# Reshaping a minibinder against a putative peptidoglycan-binding protein

Our target is a putative peptidoglycan-binding domain-containing protein from Leptolyngbyales.

Target sequence: MPYTLSQLKEVLDGLGYNLGPDGLNGNSSNALDAFTQAAIQELQAYYQLPVSGKLDTTTDDLVKKLVRNIQYNLNIVIDAKLPVNEFYGPRTVQAVKAFQRTYGLPVTGIAGLTIRQKLCEEAKKRAIAPTYLERLTVAVDTTSPHHPQHSDEITRSWVSSSSA

Starting minibinder: SKEEEKEEIKKEFEELLEKLKEEYKELEENGETGLDEDDVVFKIHYLFARIARAGVDTKGIDDVIIAVLAFLKNNFPSVYKMTIEFLKQ

The predicted pose of the binder on its target:
């Protein structure tokens, strides 16, 4: 389901976009105002989407992916135990603050571009050893009634959100 | 401690296996399951990240890890494929 505008504003605020002089506190209604439209346009321009200023389907999908990546990476890096629910709520804010505190960064609860890049870099350091994964898959194949018959394919990585 | 973290990781793999068995039973009985496939993939990645972060060896938990992955391969093969592909990144 697409975000409501109120939900989108929570996410835009959490991603560090300007929603006006009082931020989300002064701009939390389910209405599209000039600050929110400008934030959407800035996000769209940065990610090379059509700059419509509206929450179109492509923009909604992108923003949800950005939030999911943040939540998954927080679970990896600091064991945040967040539900991966695509909403930038109080639990996500607290987890971002915990990450920032752990890494000696300003404790804002805002996952701006620099914070998201650092979070992604730290999550990549937690990869399991390729040789161990190989041993696991061999062991699984010897206990399965179905034999693997395909070479592994490189999957697209949405955890590597350095473009976030 | 490393031993406490290793035991917690083992317990979480065991709980995941039990959840997968319950969801498969729902699938068999009702023709559908409420299993969130993405959450399974990321839970497994998260548990492996905890192993790496804590510097624990997997001796004593290999069997439950293999049981989880084998159960996925046999009963949720698309989730198994997603999990393996994700972990190779």
């Amino acid at each position: 389901m697409p975000y409501t505008l109120s939900q989108l504003k929570e996410v835009l605020d959490g991603l560090g976009y300007n929603l006006g002089p009082d931020g989300l506190n002064g701009n939390s209604s389910n209405a599209l105002d000039a600050f929110t439209q400008a934030a959407i346009q800035e996000l769209q321009a940065y990610y090379q989407l059509p700059v419509s200023g509206k929450l179109d389907t492509t923009t909604d999908d992108l923003v949800k992916k950005l939030v999911r990546n943040i939540q998954y990476n927080l679970n990896i890096v600091i064991d945040a135990k967040l539900p991966v629910n695509e909403f930038y709520g109080p639990r996500t804010v607290q987890a971002v603050k915990a990450f920032q505190r752990t890494y000696g960064l300003p404790v804002t609860g805002i996952a701006g571009l620099t914070i998201r890049q650092k979070l992604c870099e730290e999550a990549k350091k937690r990869a399991i050893a390729p040789t161990y994964l190989e041993r696991l898959t061999v062991a699984v194949d010897t206990t399965s009634p179905h034999h693997p018959q395909h070479s592994d394919e490189i999957t697209r990585s949405w955890v590597s959100s350095s473009s976030a | 401690s490393k031993e406490e973290e290793k035991e917690e990781i083992k317990k979480e793999f065991e709980e995941l296996l039990e959840k997968l068995k319950e969801e498969y039973k729902e699938l068999e009985e009702n023709g559908e399951t409420g299993l969130d496939e993405d959450d399974v993939v990321f839970k497994i990645h998260y548990l492996f990240a905890r192993i790496a972060r804590a510097g624990v060896d997997t001796k004593g938990i290999d069997d439950v890890i293999i049981a989880v992955l084998a159960f996925l391969k046999n009963n949720f093969p698309s989730v198994y494929k997603m999990t393996i592909e994700f972990l190779k990144q």

Every structure here, and every verdict on whether a change helps, harms or maintains binding, comes from computation rather than measurement.

## 1. Y80->I

We begin in the binder's fourth helix, where Y80 rests against the target's V140. With isoleucine there, predicted affinity falls steeply, so the starting design remains our baseline.

The variant has no reliable modelled pose. Isoleucine is hydrophobic too, but presumably it cannot replace the reach and broad face of the ring.

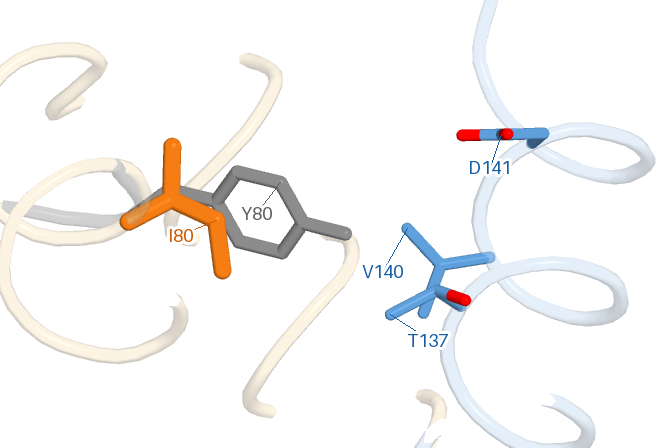
Y80->I laid onto the baseline pose near target T137, V140 and D141, with the old side chain gray, the new one orange and target residues blue. Each close-up shows one of several predicted models, with close polar atoms joined by dashes; only those that persist from model to model count as bonds in the text.

## 2. F42->N + V79->I

Binder F42, in helix 2, lies against target Y72, while binder V79, in helix 4, makes no lasting target contact. This pair scores above the baseline, and we carry both mutations forward.

N42 still touches Y72 and adds a hydrogen bond to target N69, which phenylalanine's ring cannot make. Binder D39 now leans on target R68, although binder R53 comes near the like-charged target R126. I79 stays off the target. The hydrogen bond is a tempting explanation, but we cannot separate the two mutations.

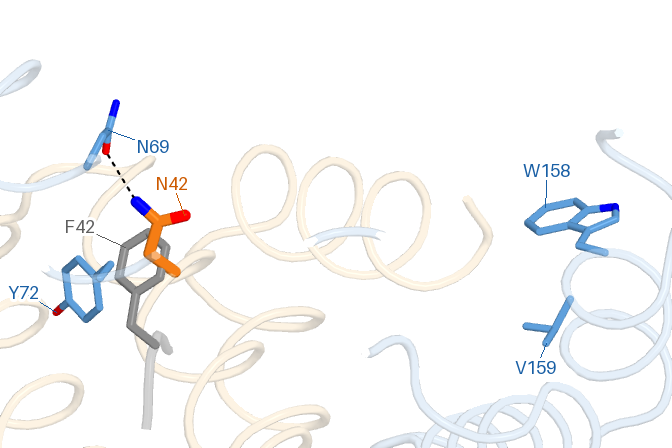
F42->N with target N69, Y72, W158 and V159.

## 3. Y46->W + Q89->L

Binder Y46 sits in helix 2 against target N75 and I76, and Q89, at the binder's tail, just grazes target K124. The predicted effect is strongly negative, and we keep neither mutation.

No convincing pose emerges. Tryptophan may be too bulky for this site, though the leucine could share the blame.

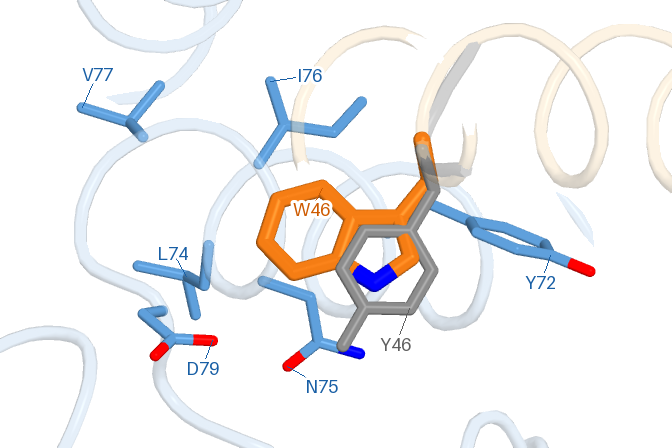
Y46->W laid onto the baseline pose, with target Y72, N75, I76 and D79 among its neighbors.

## 4. D39->Q

In helix 2, binder D39 forms a salt bridge with target R68. Glutamine scores far below the baseline and is dropped.

The model cannot place this variant with confidence. Glutamine is polar but neutral, so the loss suggests that R68 needs a negative partner here.

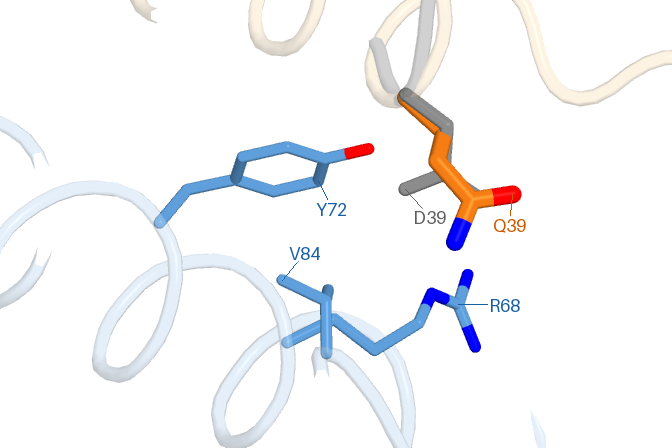
D39->Q laid onto the baseline pose beside target R68, Y72 and V84.

## 5. K43->H

Binder K43, also in helix 2, touches the ring of target Y72. Predicted affinity rises with histidine, which joins the baseline.

H43 has the same partner, so the contacts alone don't explain the gain. Perhaps a compact ring sits against tyrosine better than a flexible, charged chain does.

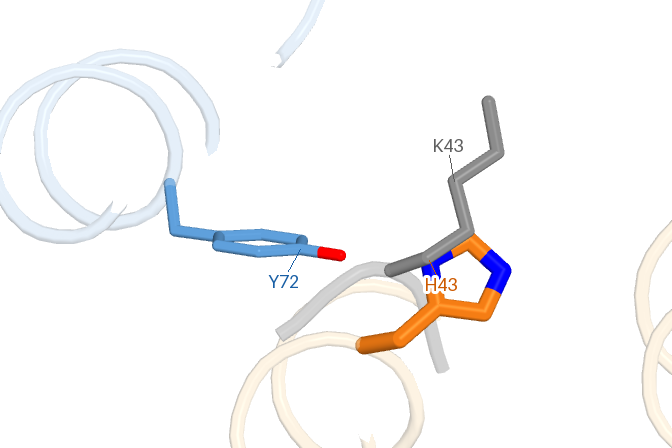
K43->H beside target Y72.

## 6. R53->I

Further along helix 2, binder R53 hydrogen-bonds to the backbone of target I76 and V77 and touches target D79, while lying near the positive target R126. Isoleucine is inferior by the score, so arginine stays.

I53 and binder A49 now touch R126, but the binder moves. Its H45 loses a hydrogen bond to the R126 backbone, and its K88 leaves target L133. Arginine's hydrogen bonds seem worth more than relief from charge repulsion.

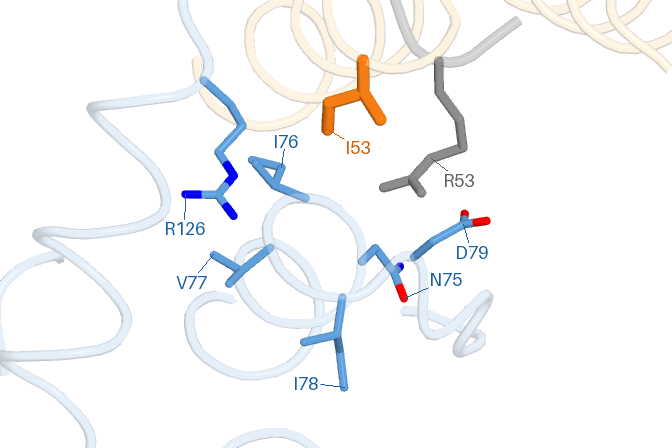
R53->I with target N75 through D79 and R126.

## 7. F71->L

Binder F71, in helix 3, has no persistent partner on the target. Predicted affinity is essentially unchanged with leucine, and we retain F71.

L71 makes no regular contact either, which probably explains why this hydrophobic swap matters so little.

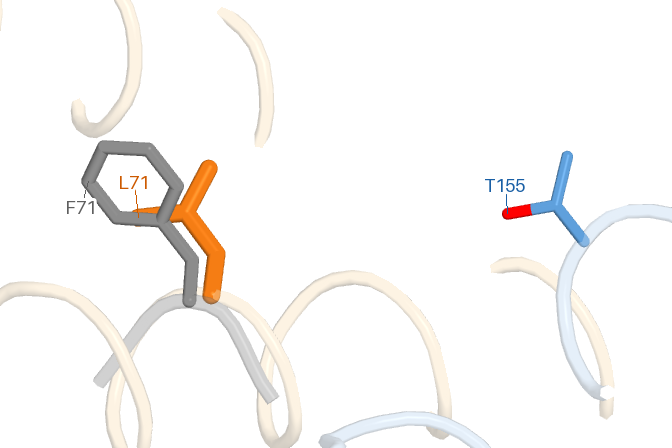
F71->L with target T155.

## 8. Y46->S

We return to binder Y46, which covers target N75 and I76. Serine scores far below the baseline, and we discard it.

There is no dependable pose to inspect. Serine keeps a hydroxyl but gives up the ring, likely leaving that patch uncovered.

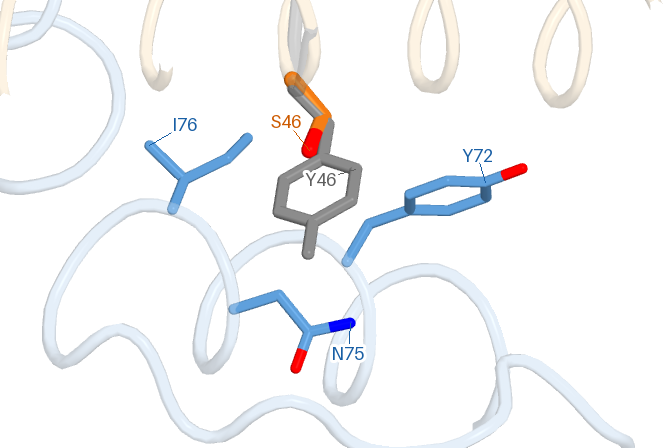
Y46->S laid onto the baseline pose near target Y72, N75 and I76.

## 9. A49->L

Binder A49 is a small helix 2 residue touching target I76. Leucine scores about level with the baseline and is not adopted.

L49 keeps I76 and reaches target R126 and I128, but the binder repositions. Binder H45 gains packing on R126, Y46 a hydrogen bond to target D79, and F48 contact with target Y132. Meanwhile, H45 leaves target A123 and binder R53 stops packing on D79. These gains and losses apparently cancel.

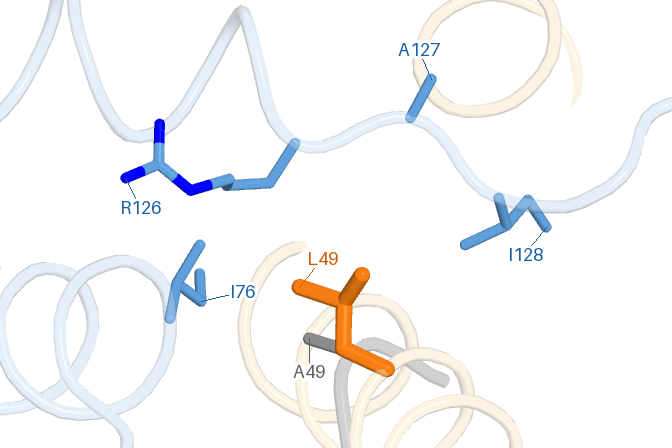
A49->L among target I76, R126, A127 and I128.

## 10. D36->W + D39->Y

Binder D36, in the loop before helix 2, and binder D39 both form salt bridges with target R68. Replacing them has a strongly negative predicted effect, so both aspartates stay.

W36 finds no stable partner, and Y39 settles against target Y72. The pose changes, bringing a few contacts elsewhere but costing binder H45 its hydrogen bond to the target's R126 backbone. We can't apportion the damage, but as in trial 4, removing negative charge opposite R68 looks costly.

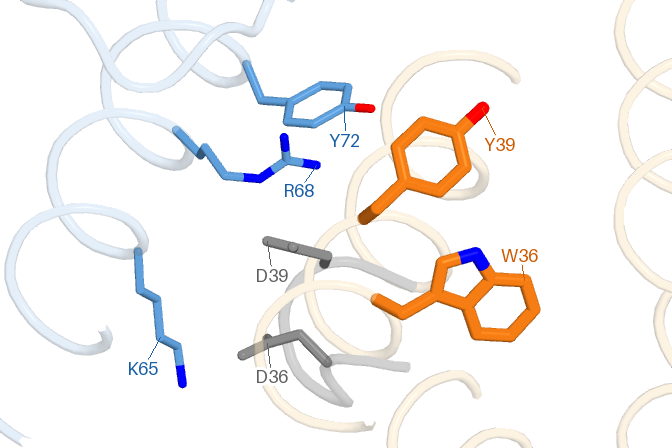
D36->W + D39->Y with target K65, R68 and Y72.

## 11. A49->V

Back to binder A49, beside target I76. Valine is superior by the score, and this becomes our baseline.

V49 trades I76 for target R126. Binder R53 gains a salt bridge with target D79 and a hydrogen bond to the target's N75 backbone, and binder F48 reaches target Y132. Binder H45 gives up target A123, and binder T58 loses its hydrogen bond to Y132. Valine may be large enough to reach R126 without displacing the binder as leucine does.

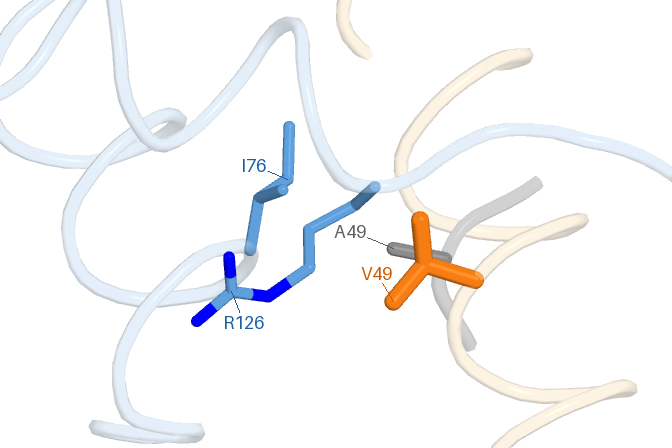
A49->V with target I76 and R126.

## 12. I65->V

In helix 3, binder I65 nestles against target L136. Predicted affinity falls with valine, so we keep isoleucine.

V65 still touches L136, and binder I51 and A52 pick up target Y132 and I128, respectively. However, binder H45 loses its hydrogen bond to the target's R126 backbone. The shorter side chain probably fills this hydrophobic spot less snugly.

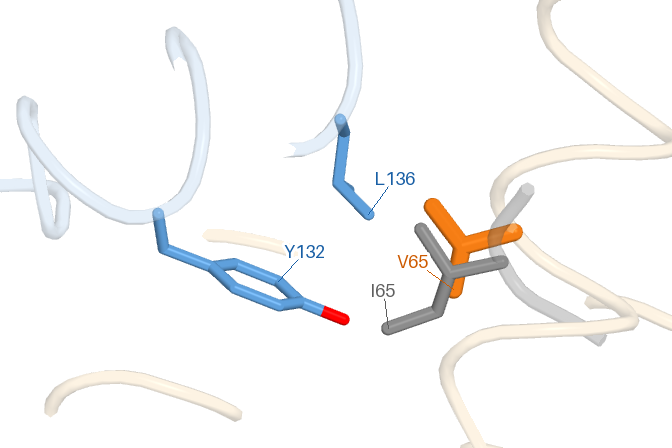
I65->V with target Y132 and L136.

## 13. I79->A

Binder I79, in helix 4, has no consistent target contact. Alanine scores below the baseline and is set aside.

A79 doesn't engage the target either, yet binder L87 loses touch with target I128. The effect may be indirect, with a larger side chain helping to hold helix 4 in position.

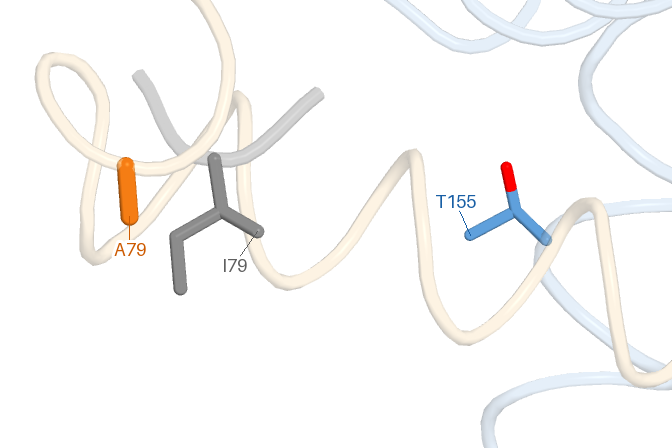
I79->A with target T155.

## 14. N42->P

Binder N42 hydrogen-bonds to target N69 and touches target Y72. The predicted effect of proline is negative, and asparagine remains.

P42 keeps Y72 but loses the hydrogen bond, the binder shifts, and its D36 stops packing on target K65. Proline also lacks the backbone hydrogen that a helix relies on, so it may distort helix 2.

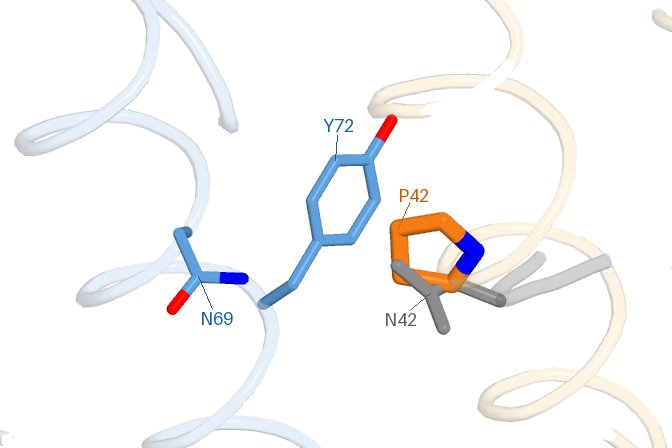
N42->P with target N69 and Y72.

## 15. Y46->I

Now isoleucine takes the place of binder Y46, over target N75 and I76. Predicted affinity falls sharply, and the baseline stands.

The model finds no trustworthy pose. Considering serine and tryptophan too, this site seems to need tyrosine's particular size and shape, although tryptophan is never tested alone.

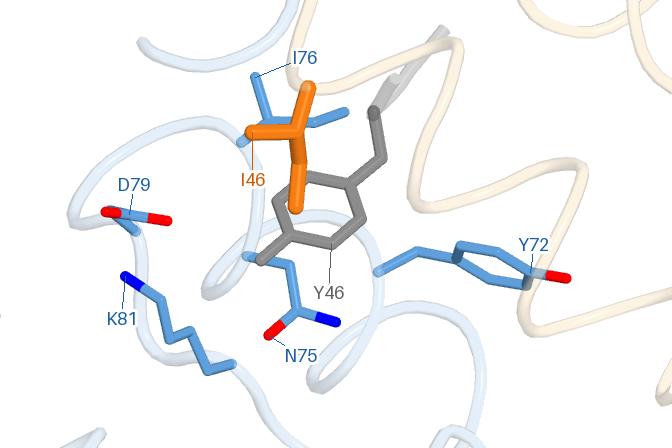
Y46->I laid onto the baseline pose near target Y72, N75, I76, D79 and K81.

## What this target wants

The best design comes from trial 11 and carries F42->N + K43->H + A49->V + V79->I. It scores far above the start, with a confidently predicted interface.

Final sequence: SKEEEKEEIKKEFEELLEKLKEEYKELEENGETGLDEDDVVNHIHYLFVRIARAGVDTKGIDDVIIAVLAFLKNNFPSIYKMTIEFLKQ

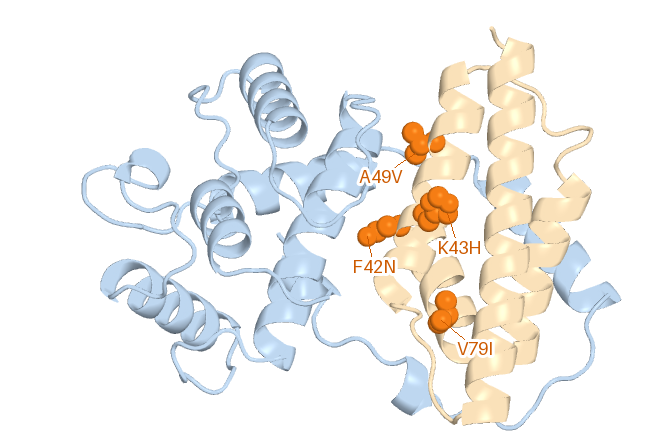
The final complex, with the target pale blue, the binder pale orange and side chains that differ from the start as orange spheres.

The predictions favor acidic binder residues facing target K65 and R68, supplied by D36, D38 and D39. Along binder helix 2, they favor a hydrogen-bonding N42 toward target N69, H43 against target Y72, and Y46 over target N75 and I76. A modestly sized V49 meets target R126, while binder R53 engages target D79 and the nearby backbone.

Across target I128, Y132, L133, L136 and V140, the modelled interface is mostly hydrophobic, carried by binder F48, I65, I66, L69, Y80 and L87. Binder D62 and K73 add polar links to target Y132 and D141.

Finally, the predictions argue against neutralizing binder D39, replacing Y46, Y80 or R53 with the residues tried, putting proline at 42, or shrinking I65 or even I79, which has no steady hold on the target.